# Substitutions in a minibinder against an S24 family peptidase

The target is an S24 family peptidase from Lactobacillales, possibly a single domain of the full protein.

Target sequence: MIPYQVEEEQSLSAGRGEAYTDEVGKDVVYWDKDIKHDRAIVIRGNSMEPDYHYGQIALIKYQGCVDINGDVYAVDDIDRGLAYIKSVYVEDDYIRLVSLNDDIDFEGNRLFPDILLPRDENTRIIGKVVEAFTPIEKNF

Starting minibinder, 68 residues: MTELERRMAAFKEKYPEVMEKFIETYLNPNAPDKAKGKAELKKLVAKASPEDYEEFKEIFREVMAERQ

Co-folded model of the target and the binder:
């Protein structure tokens, strides 16, 4: 069993600096595969279902750009201090974050509409999600 | 405790079945019949006062925004 040091999903955002990092807790989970990665984070959303589930561990390999439109990346929305894991498209004026969960609410609106971020220094591509897994001995 | 958590707890005290159905239907990836759950949630929340119905919609929106 291979140990993985895991962080909360929002620890990916550079947001408010040291106060944010001082509050980041780390935990250890185990998996039988050994996957090269730079960050391991706990998924705290439902927007990427059915491919990714709340409480799964996403493995991120640092990469500063989107090399394949539609692939899944971790992105830092610096203005809002929020991080996202989404299918990402680089467009002429914007970076489009697309949620794979296309479900609707009971009033007919999409649960997770696309997010448009500026194509400038306030949108940081953190890296590619290279793997995700469900920890056997931990419920997040 | 966050403000959203406080509002959820207060609403759950008043409408436990609404909150239970919401969590099962929208937050449980293994829900066995989402269409049935959505229909049941709609019926349950329709029994709430107009003010409580609006409160539920705000809670719903904020929870799903956190689940981005």
């Amino acid at each position: 069993m291979i140990p993985y040091q895991v962080e909360e999903e929002q620890s990916l955002s550079a947001g408010r600096g040291e106060a944010y990092t001082d509050e980041v807790g780390k935990d250890v989970v185990y998996w039988d595969k050994d996957i090269k990665h730079d960050r391991a984070i706990v998924i705290r959303g439902n927007s990427m279902e059915p491919d990714y589930h709340y409480g799964q561990i996403a493995l991120i390999k640092y990469q500063g750009c989107v090399d394949i439109n539609g692939d899944v990346y971790a992105v830092d929305d610096i203005d809002r201090g929020l991080a996202y894991i989404k299918s990402v498209y680089v467009e002429d004026d914007y970076i489009r974050l697309v949620s794979l969960n296309d479900d609707i609410d009971f009033e007919g609106n999409r649960l997770f509409p696309d997010i448009l971020l500026p194509r400038d220094e306030n949108t940081r591509i953190i890296g590619k999600v290279v793997e995700a897994f469900t920890p056997i001995e931990k419920n997040f | 405790m966050t403000e959203l958590e406080r509002r959820m707890a207060a609403f759950k005290e008043k409408y436990p079945e609404v909150m239970e159905k919401f969590i099962e239907t929208y937050l449980n990836p293994n829900a066995p019949d989402k269409a049935k759950g959505k229909a049941e949630l709609k019926k349950l929340v329709a029994k709430a006062s107009p003010e409580d119905y609006e409160e539920f919609k705000e809670i719903f929106r904020e929870v799903m925004a956190e689940r981005q």

The site consists mostly of target loops. One stretch mixes acidic Asp103, Asp105 and Glu107 with hydrophobic Ile104, Phe106, Leu111 and Phe112. Another part includes Gly45, Asn46, Ser47 and Tyr54, while strands contribute Tyr84 and Lys86. The binder meets this surface with helices 2, 3 and 4 and its C-terminal residue.

All structures and binding effects described here are computed, with none measured by experiment. Each design is made from, and compared with, the best one so far, called the reference.

## P29M

The first substitution puts methionine in place of binder Pro29, a loop residue that only grazes target Glu49 and His53. Predicted binding is essentially unchanged, so the starting design remains the reference. Met29 finds no lasting partner on the target, which probably leaves its longer side chain little to contribute.

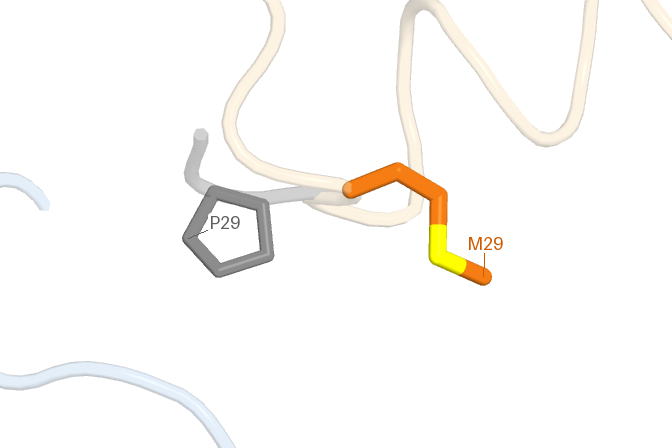
P29M, with the old binder overlaid on the new pose, shows the old side chain in gray and the new in orange; target residues, blue in close-ups, are too distant to appear here. Throughout, dashed lines are the polar contacts of just the one model drawn; a bond that most other predictions lack is treated as absent in the text.

## F60W

Binder Phe60, on helix 4, rests against target Asp105, Phe106 and Leu111. Replacing it with tryptophan is predicted to diminish binding, and phenylalanine stays. Trp60 touches the same residues, so the contacts alone do not explain the loss, though the larger ring may fit less comfortably.

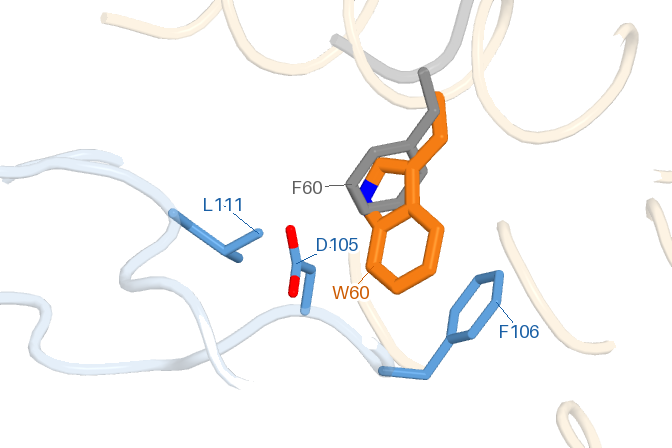
F60W is shown with target Asp105, Phe106 and Leu111.

## R67Y

Near the end of helix 4, binder Arg67 lies against target Gly45, Asn46, Tyr54 and Phe112. It hydrogen-bonds to Asn46, and its backbone pairs with those of Asn46 and Ser47. With tyrosine here, expected affinity is about the same, and the reference stands.

Tyr67 keeps the backbone bonds and the packing against Gly45 and Tyr54, while binder Leu41 gains contact with target Phe106. Arginine's charge therefore seems dispensable.

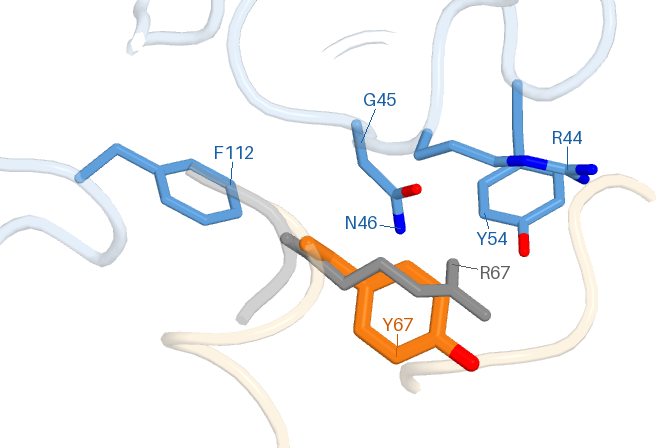
R67Y is shown among target Arg44, Gly45, Asn46, Tyr54 and Phe112.

## K57R

Binder Lys57, on helix 4, forms a salt bridge with target Glu107. Changing it to arginine is predicted to boost binding, and this design becomes the reference.

Arg57 preserves the bridge and also packs against Glu107. Its broad guanidinium group may engage the glutamate more fully than lysine's small amine can. The gain comes even though binder Lys34 loses its bridge to target Asp103 in this model.

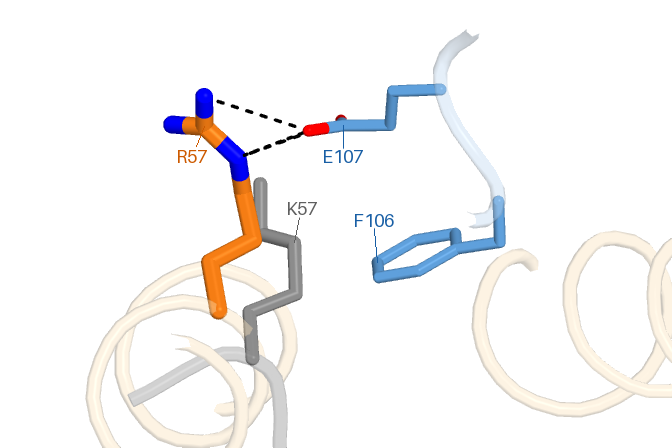
K57R appears beside target Phe106 and Glu107.

## F11Y

Tyrosine replaces binder Phe11, a helix 1 residue with no persistent target contact. The design is expected to bind much as the reference does and is set aside. Tyr11 also stays clear of the target, so its added hydroxyl presumably has nothing to offer the interface.

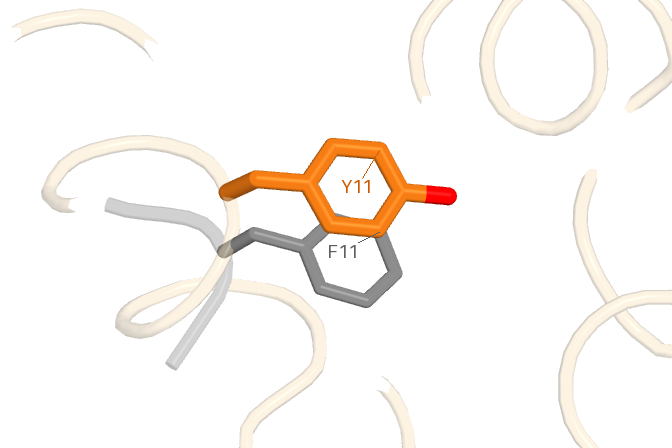
F11Y is shown with no target residue near enough to draw.

## L41Y

In the reference, binder Leu41 on helix 3 touches target Phe106. A tyrosine at this position is expected to reduce affinity sharply, so leucine is retained. Tyr41 still meets Phe106, and the contacts give no clear cause. One possibility is that a rigid ring with a polar tip is hard to accommodate where leucine fits.

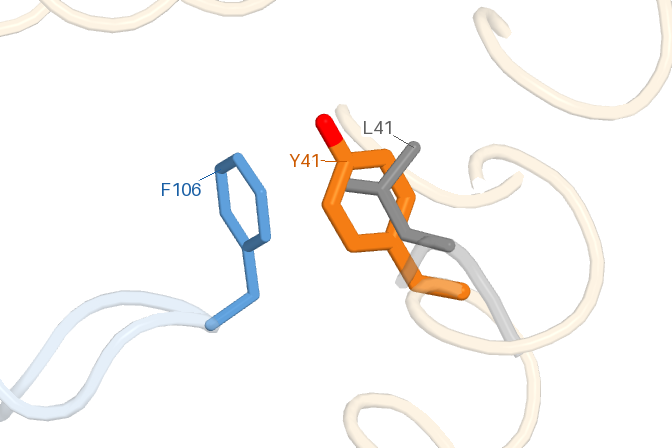
L41Y is shown next to target Phe106.

## Y53D

Binder Tyr53, on helix 4, packs against target Phe106 and hydrogen-bonds to Glu107. Substituting aspartate is predicted to diminish binding, and the change is dropped.

Asp53 holds neither contact, and binder Arg57 shifts its packing from Glu107 to Phe106. The likely costs are the lost aromatic surface and a new negative charge near an acidic loop.

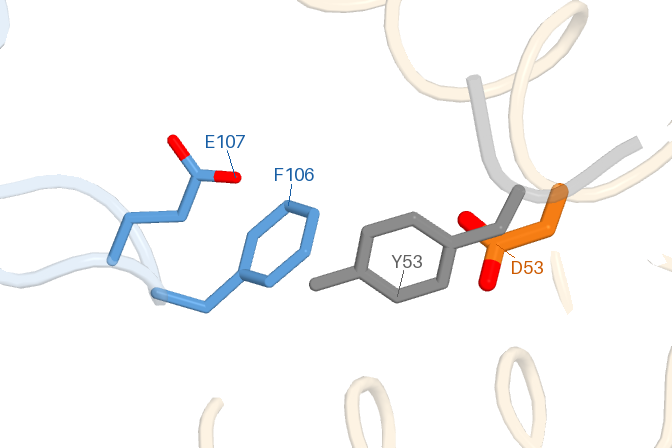
Y53D is drawn with target Phe106 and Glu107.

## R67Q

Glutamine replaces binder Arg67, which in this reference contacts target Gly45, Tyr54 and Phe112 and keeps its hydrogen bonds to Asn46 and Ser47. The substitution is expected to reduce affinity, so arginine remains.

Gln67 preserves the backbone pairing and packs against Gly45, Asn46 and Phe112, but loses Tyr54 and the side-chain bond to Asn46. Since tyrosine gives up that bond without penalty, the missing Tyr54 contact is the more plausible cause.

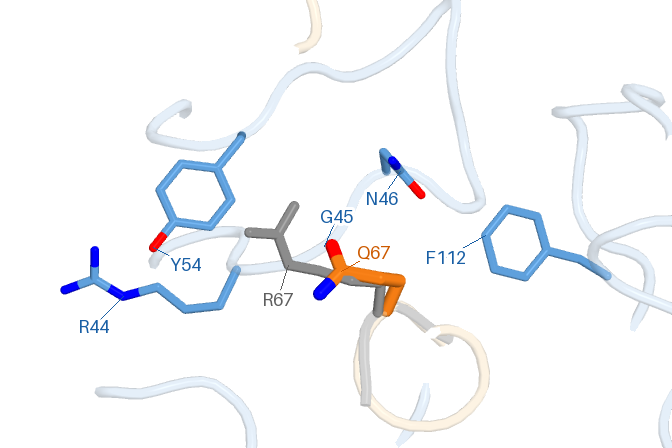
R67Q is shown with target Arg44, Gly45, Asn46, Tyr54 and Phe112.

## M64T and R67K

Two helix 4 residues change together. Binder Met64, which lies against target Leu111 and Phe112, becomes threonine, and Arg67, with the contacts just described, becomes lysine. The pair is predicted to diminish binding greatly and is not carried forward.

Thr64 only brushes Leu111 and Phe112, and Lys67 has just a glancing contact with target Gln10. Binder Gln68 also loses its backbone bonds to target Ser47 and Lys86 and its packing against Tyr84. The binder's C-terminal end appears to come unseated, although neither substitution can be blamed alone.

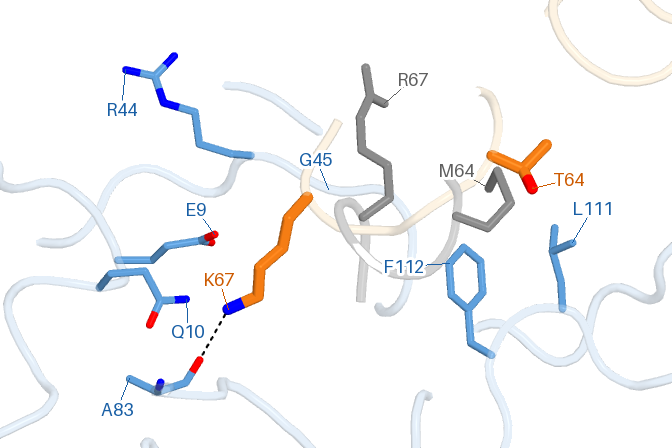
M64T and R67K are shown with target residues including Gln10, Gly45, Leu111 and Phe112.

## E66L and R67M

Leucine replaces binder Glu66, a helix 4 residue that skims target Arg44, while methionine replaces Arg67 over target Gly45, Tyr54 and Phe112. Together they are expected to enhance affinity, and both enter the reference.

Leu66 still scarcely reaches Arg44. Met67 packs against Gly45, Asn46, Tyr54 and Phe112 with the backbone pairing intact, and binder Tyr26 gains hydrogen bonds to target Asn46 and Ile104. A flexible, nonpolar side chain plausibly suits these aromatic neighbours, but the two substitutions' contributions cannot be separated.

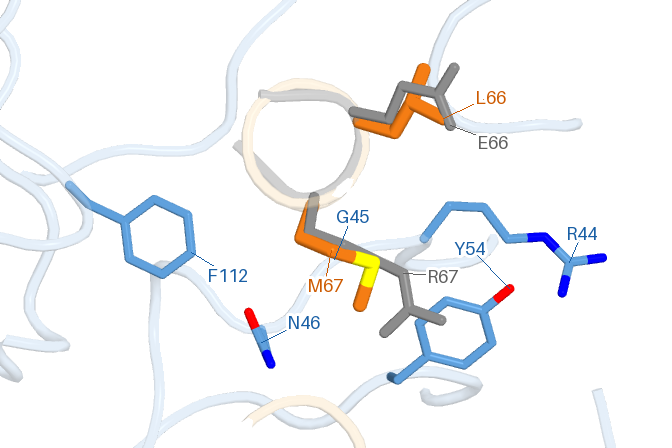
E66L and R67M appear with target Arg44, Gly45, Asn46, Tyr54 and Phe112.

## V45I and R57A

Binder Val45, on helix 3 against target Phe106, becomes isoleucine, and binder Arg57, which packs and pairs with target Glu107, becomes alanine. This combination is predicted to diminish binding, leaving the reference as it is.

Ile45 still touches Phe106 and Ala57 still touches Glu107, but the salt bridge is gone. Binder Tyr26 also loses its hold on target Ile104, Asp105 and Phe106. The missing charge pair is a reasonable suspect, though added bulk at position 45 could contribute.

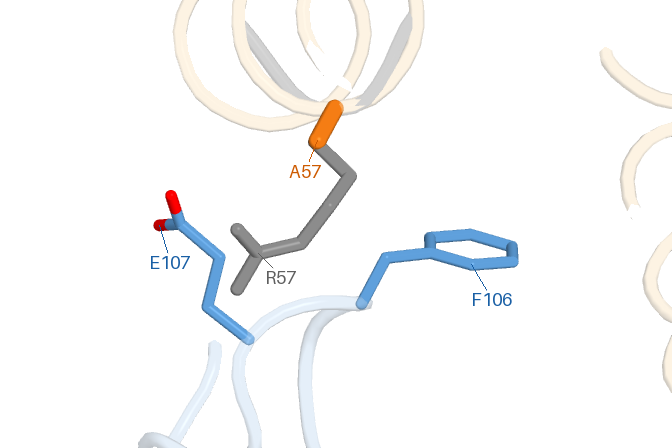
R57A is shown with target Phe106 and Glu107, the old binder overlaid on the new pose.

## K38A

Binder Lys38, on helix 3, makes a salt bridge with target Asp103 and a hydrogen bond to the backbone of Ile104. Trimming it to alanine is predicted to boost binding, making this design the new reference.

Ala38 makes only faint contact with target Asp105 and Phe106, so the contacts do not account for the gain. Perhaps immobilizing the lysine and stripping away its water costs more than its bonds return.

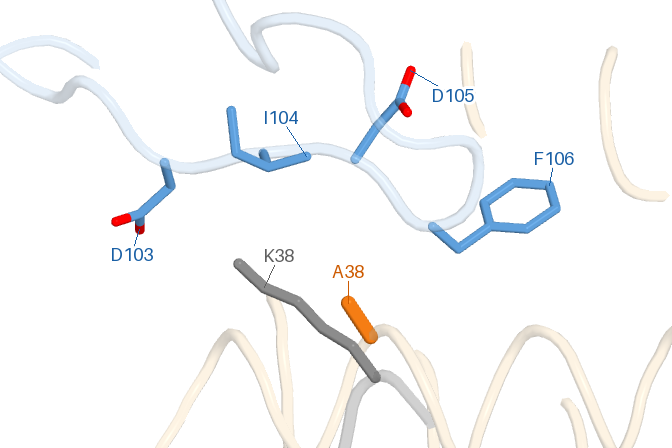
K38A is shown beside target Asp103, Ile104, Asp105 and Phe106.

## V45L

Binder Val45, still against target Phe106, now changes alone to leucine. The substitution is expected to reduce affinity, and valine is kept. Leu45 maintains the contact and binder Ala38 joins it, but binder Tyr26 loses its bond to the backbone of target Ile104. The larger side chain may nudge the target loop out of position.

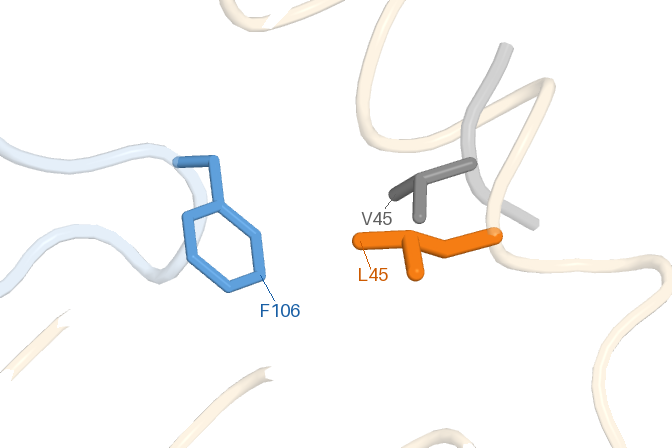
V45L is drawn next to target Phe106.

## M67L

Leucine takes the place of binder Met67, which covers target Gly45, Asn46, Tyr54 and Phe112. Predicted binding hardly moves, so methionine stays. Leu67 reproduces the packing and backbone bonds, although binder Tyr26 loses its bond to Asn46. This patch seems to accept more than one nonpolar shape.

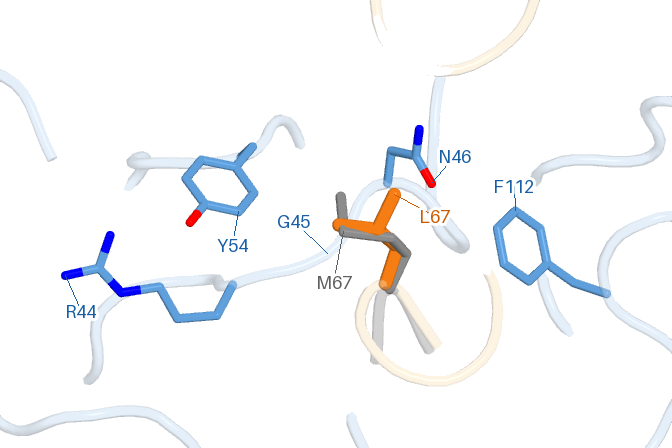
M67L is shown among target Arg44, Gly45, Asn46, Tyr54 and Phe112.

## K43A

Binder Lys43 sits on helix 3 without a stable target contact. Alanine here is expected to leave affinity about where it is, and the reference is unchanged. Ala43 likewise has no regular partner, consistent with a position outside the interface.

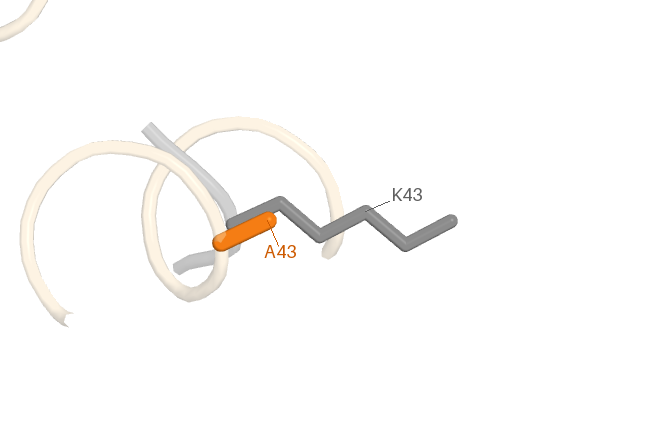
K43A is shown with no target residue in drawing range.

## K34E

Binder Lys34, on helix 3, forms a salt bridge with target Asp103 in the current reference. Reversing its charge with glutamate is predicted to diminish binding severely, so lysine stays.

Glu34 places a negative charge close to Asp103, and binder Tyr26 loses contacts with target Asn46, Ile104 and Asp105. Repulsion probably unsettles this region, and extra packing by binder Ala38 and Gln68 does not make up for it.

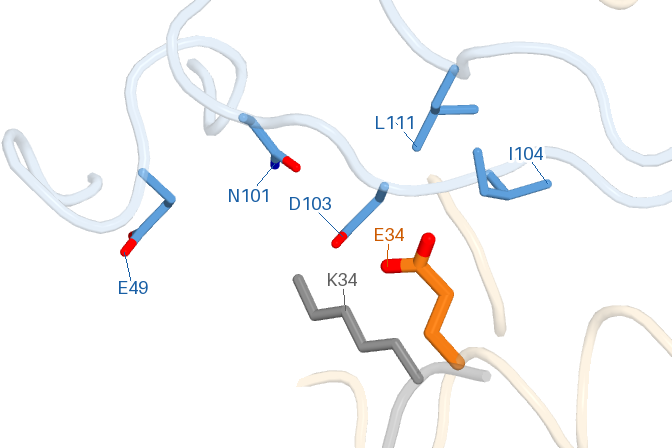
K34E is shown with target Glu49, Asn101, Asp103, Ile104 and Leu111.

## The resulting design

The best design carries K38A, K57R, E66L and R67M. Together they are expected to enhance affinity greatly over the start, and the interface is modelled with confidence.

Final sequence: MTELERRMAAFKEKYPEVMEKFIETYLNPNAPDKAKGAAELKKLVAKASPEDYEEFREIFREVMALMQ

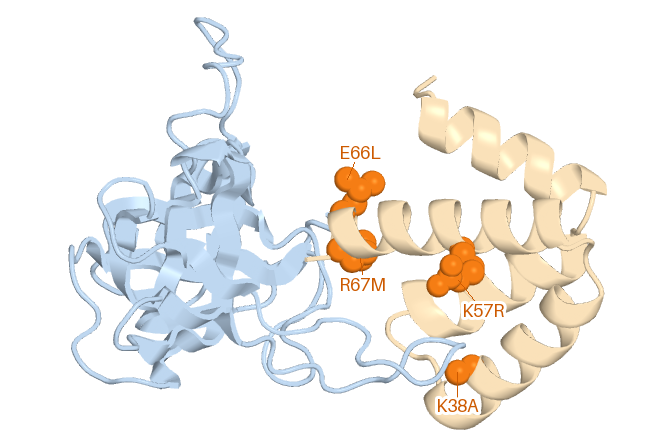
The whole final complex shows the target in pale blue and the binder in pale orange, with side chains that differ from the start as orange spheres.

## What this target wants from a binder

The predictions favor a close-fitting hydrophobic surface around target Phe106, supplied by binder Leu41, Val45, Tyr53, Phe56 and Phe60. The larger residues tried at 41, 45 and 60 all fare worse, as does aspartate at 53.

Around that core, they favor selectively placed positive charges: binder Lys34 opposite target Asp103, and binder Arg57 opposite target Glu107. An acid at binder position 34 is best avoided, while at 38 alanine is preferred even to a salt-bridging lysine. Binder Tyr26 adds hydrogen bonds to both target loop regions, though it is never varied.

At the binder's C-terminal end, the favored arrangement places Met64 against target Leu111 and Phe112, with binder Gln68 bonding to target Ser47 and Lys86. Binder position 67 appears to need a side chain that reaches target Tyr54 while preserving backbone pairing with Asn46 and Ser47. Methionine and leucine serve about equally, whereas glutamine, or lysine combined with threonine at 64, is predicted to diminish binding.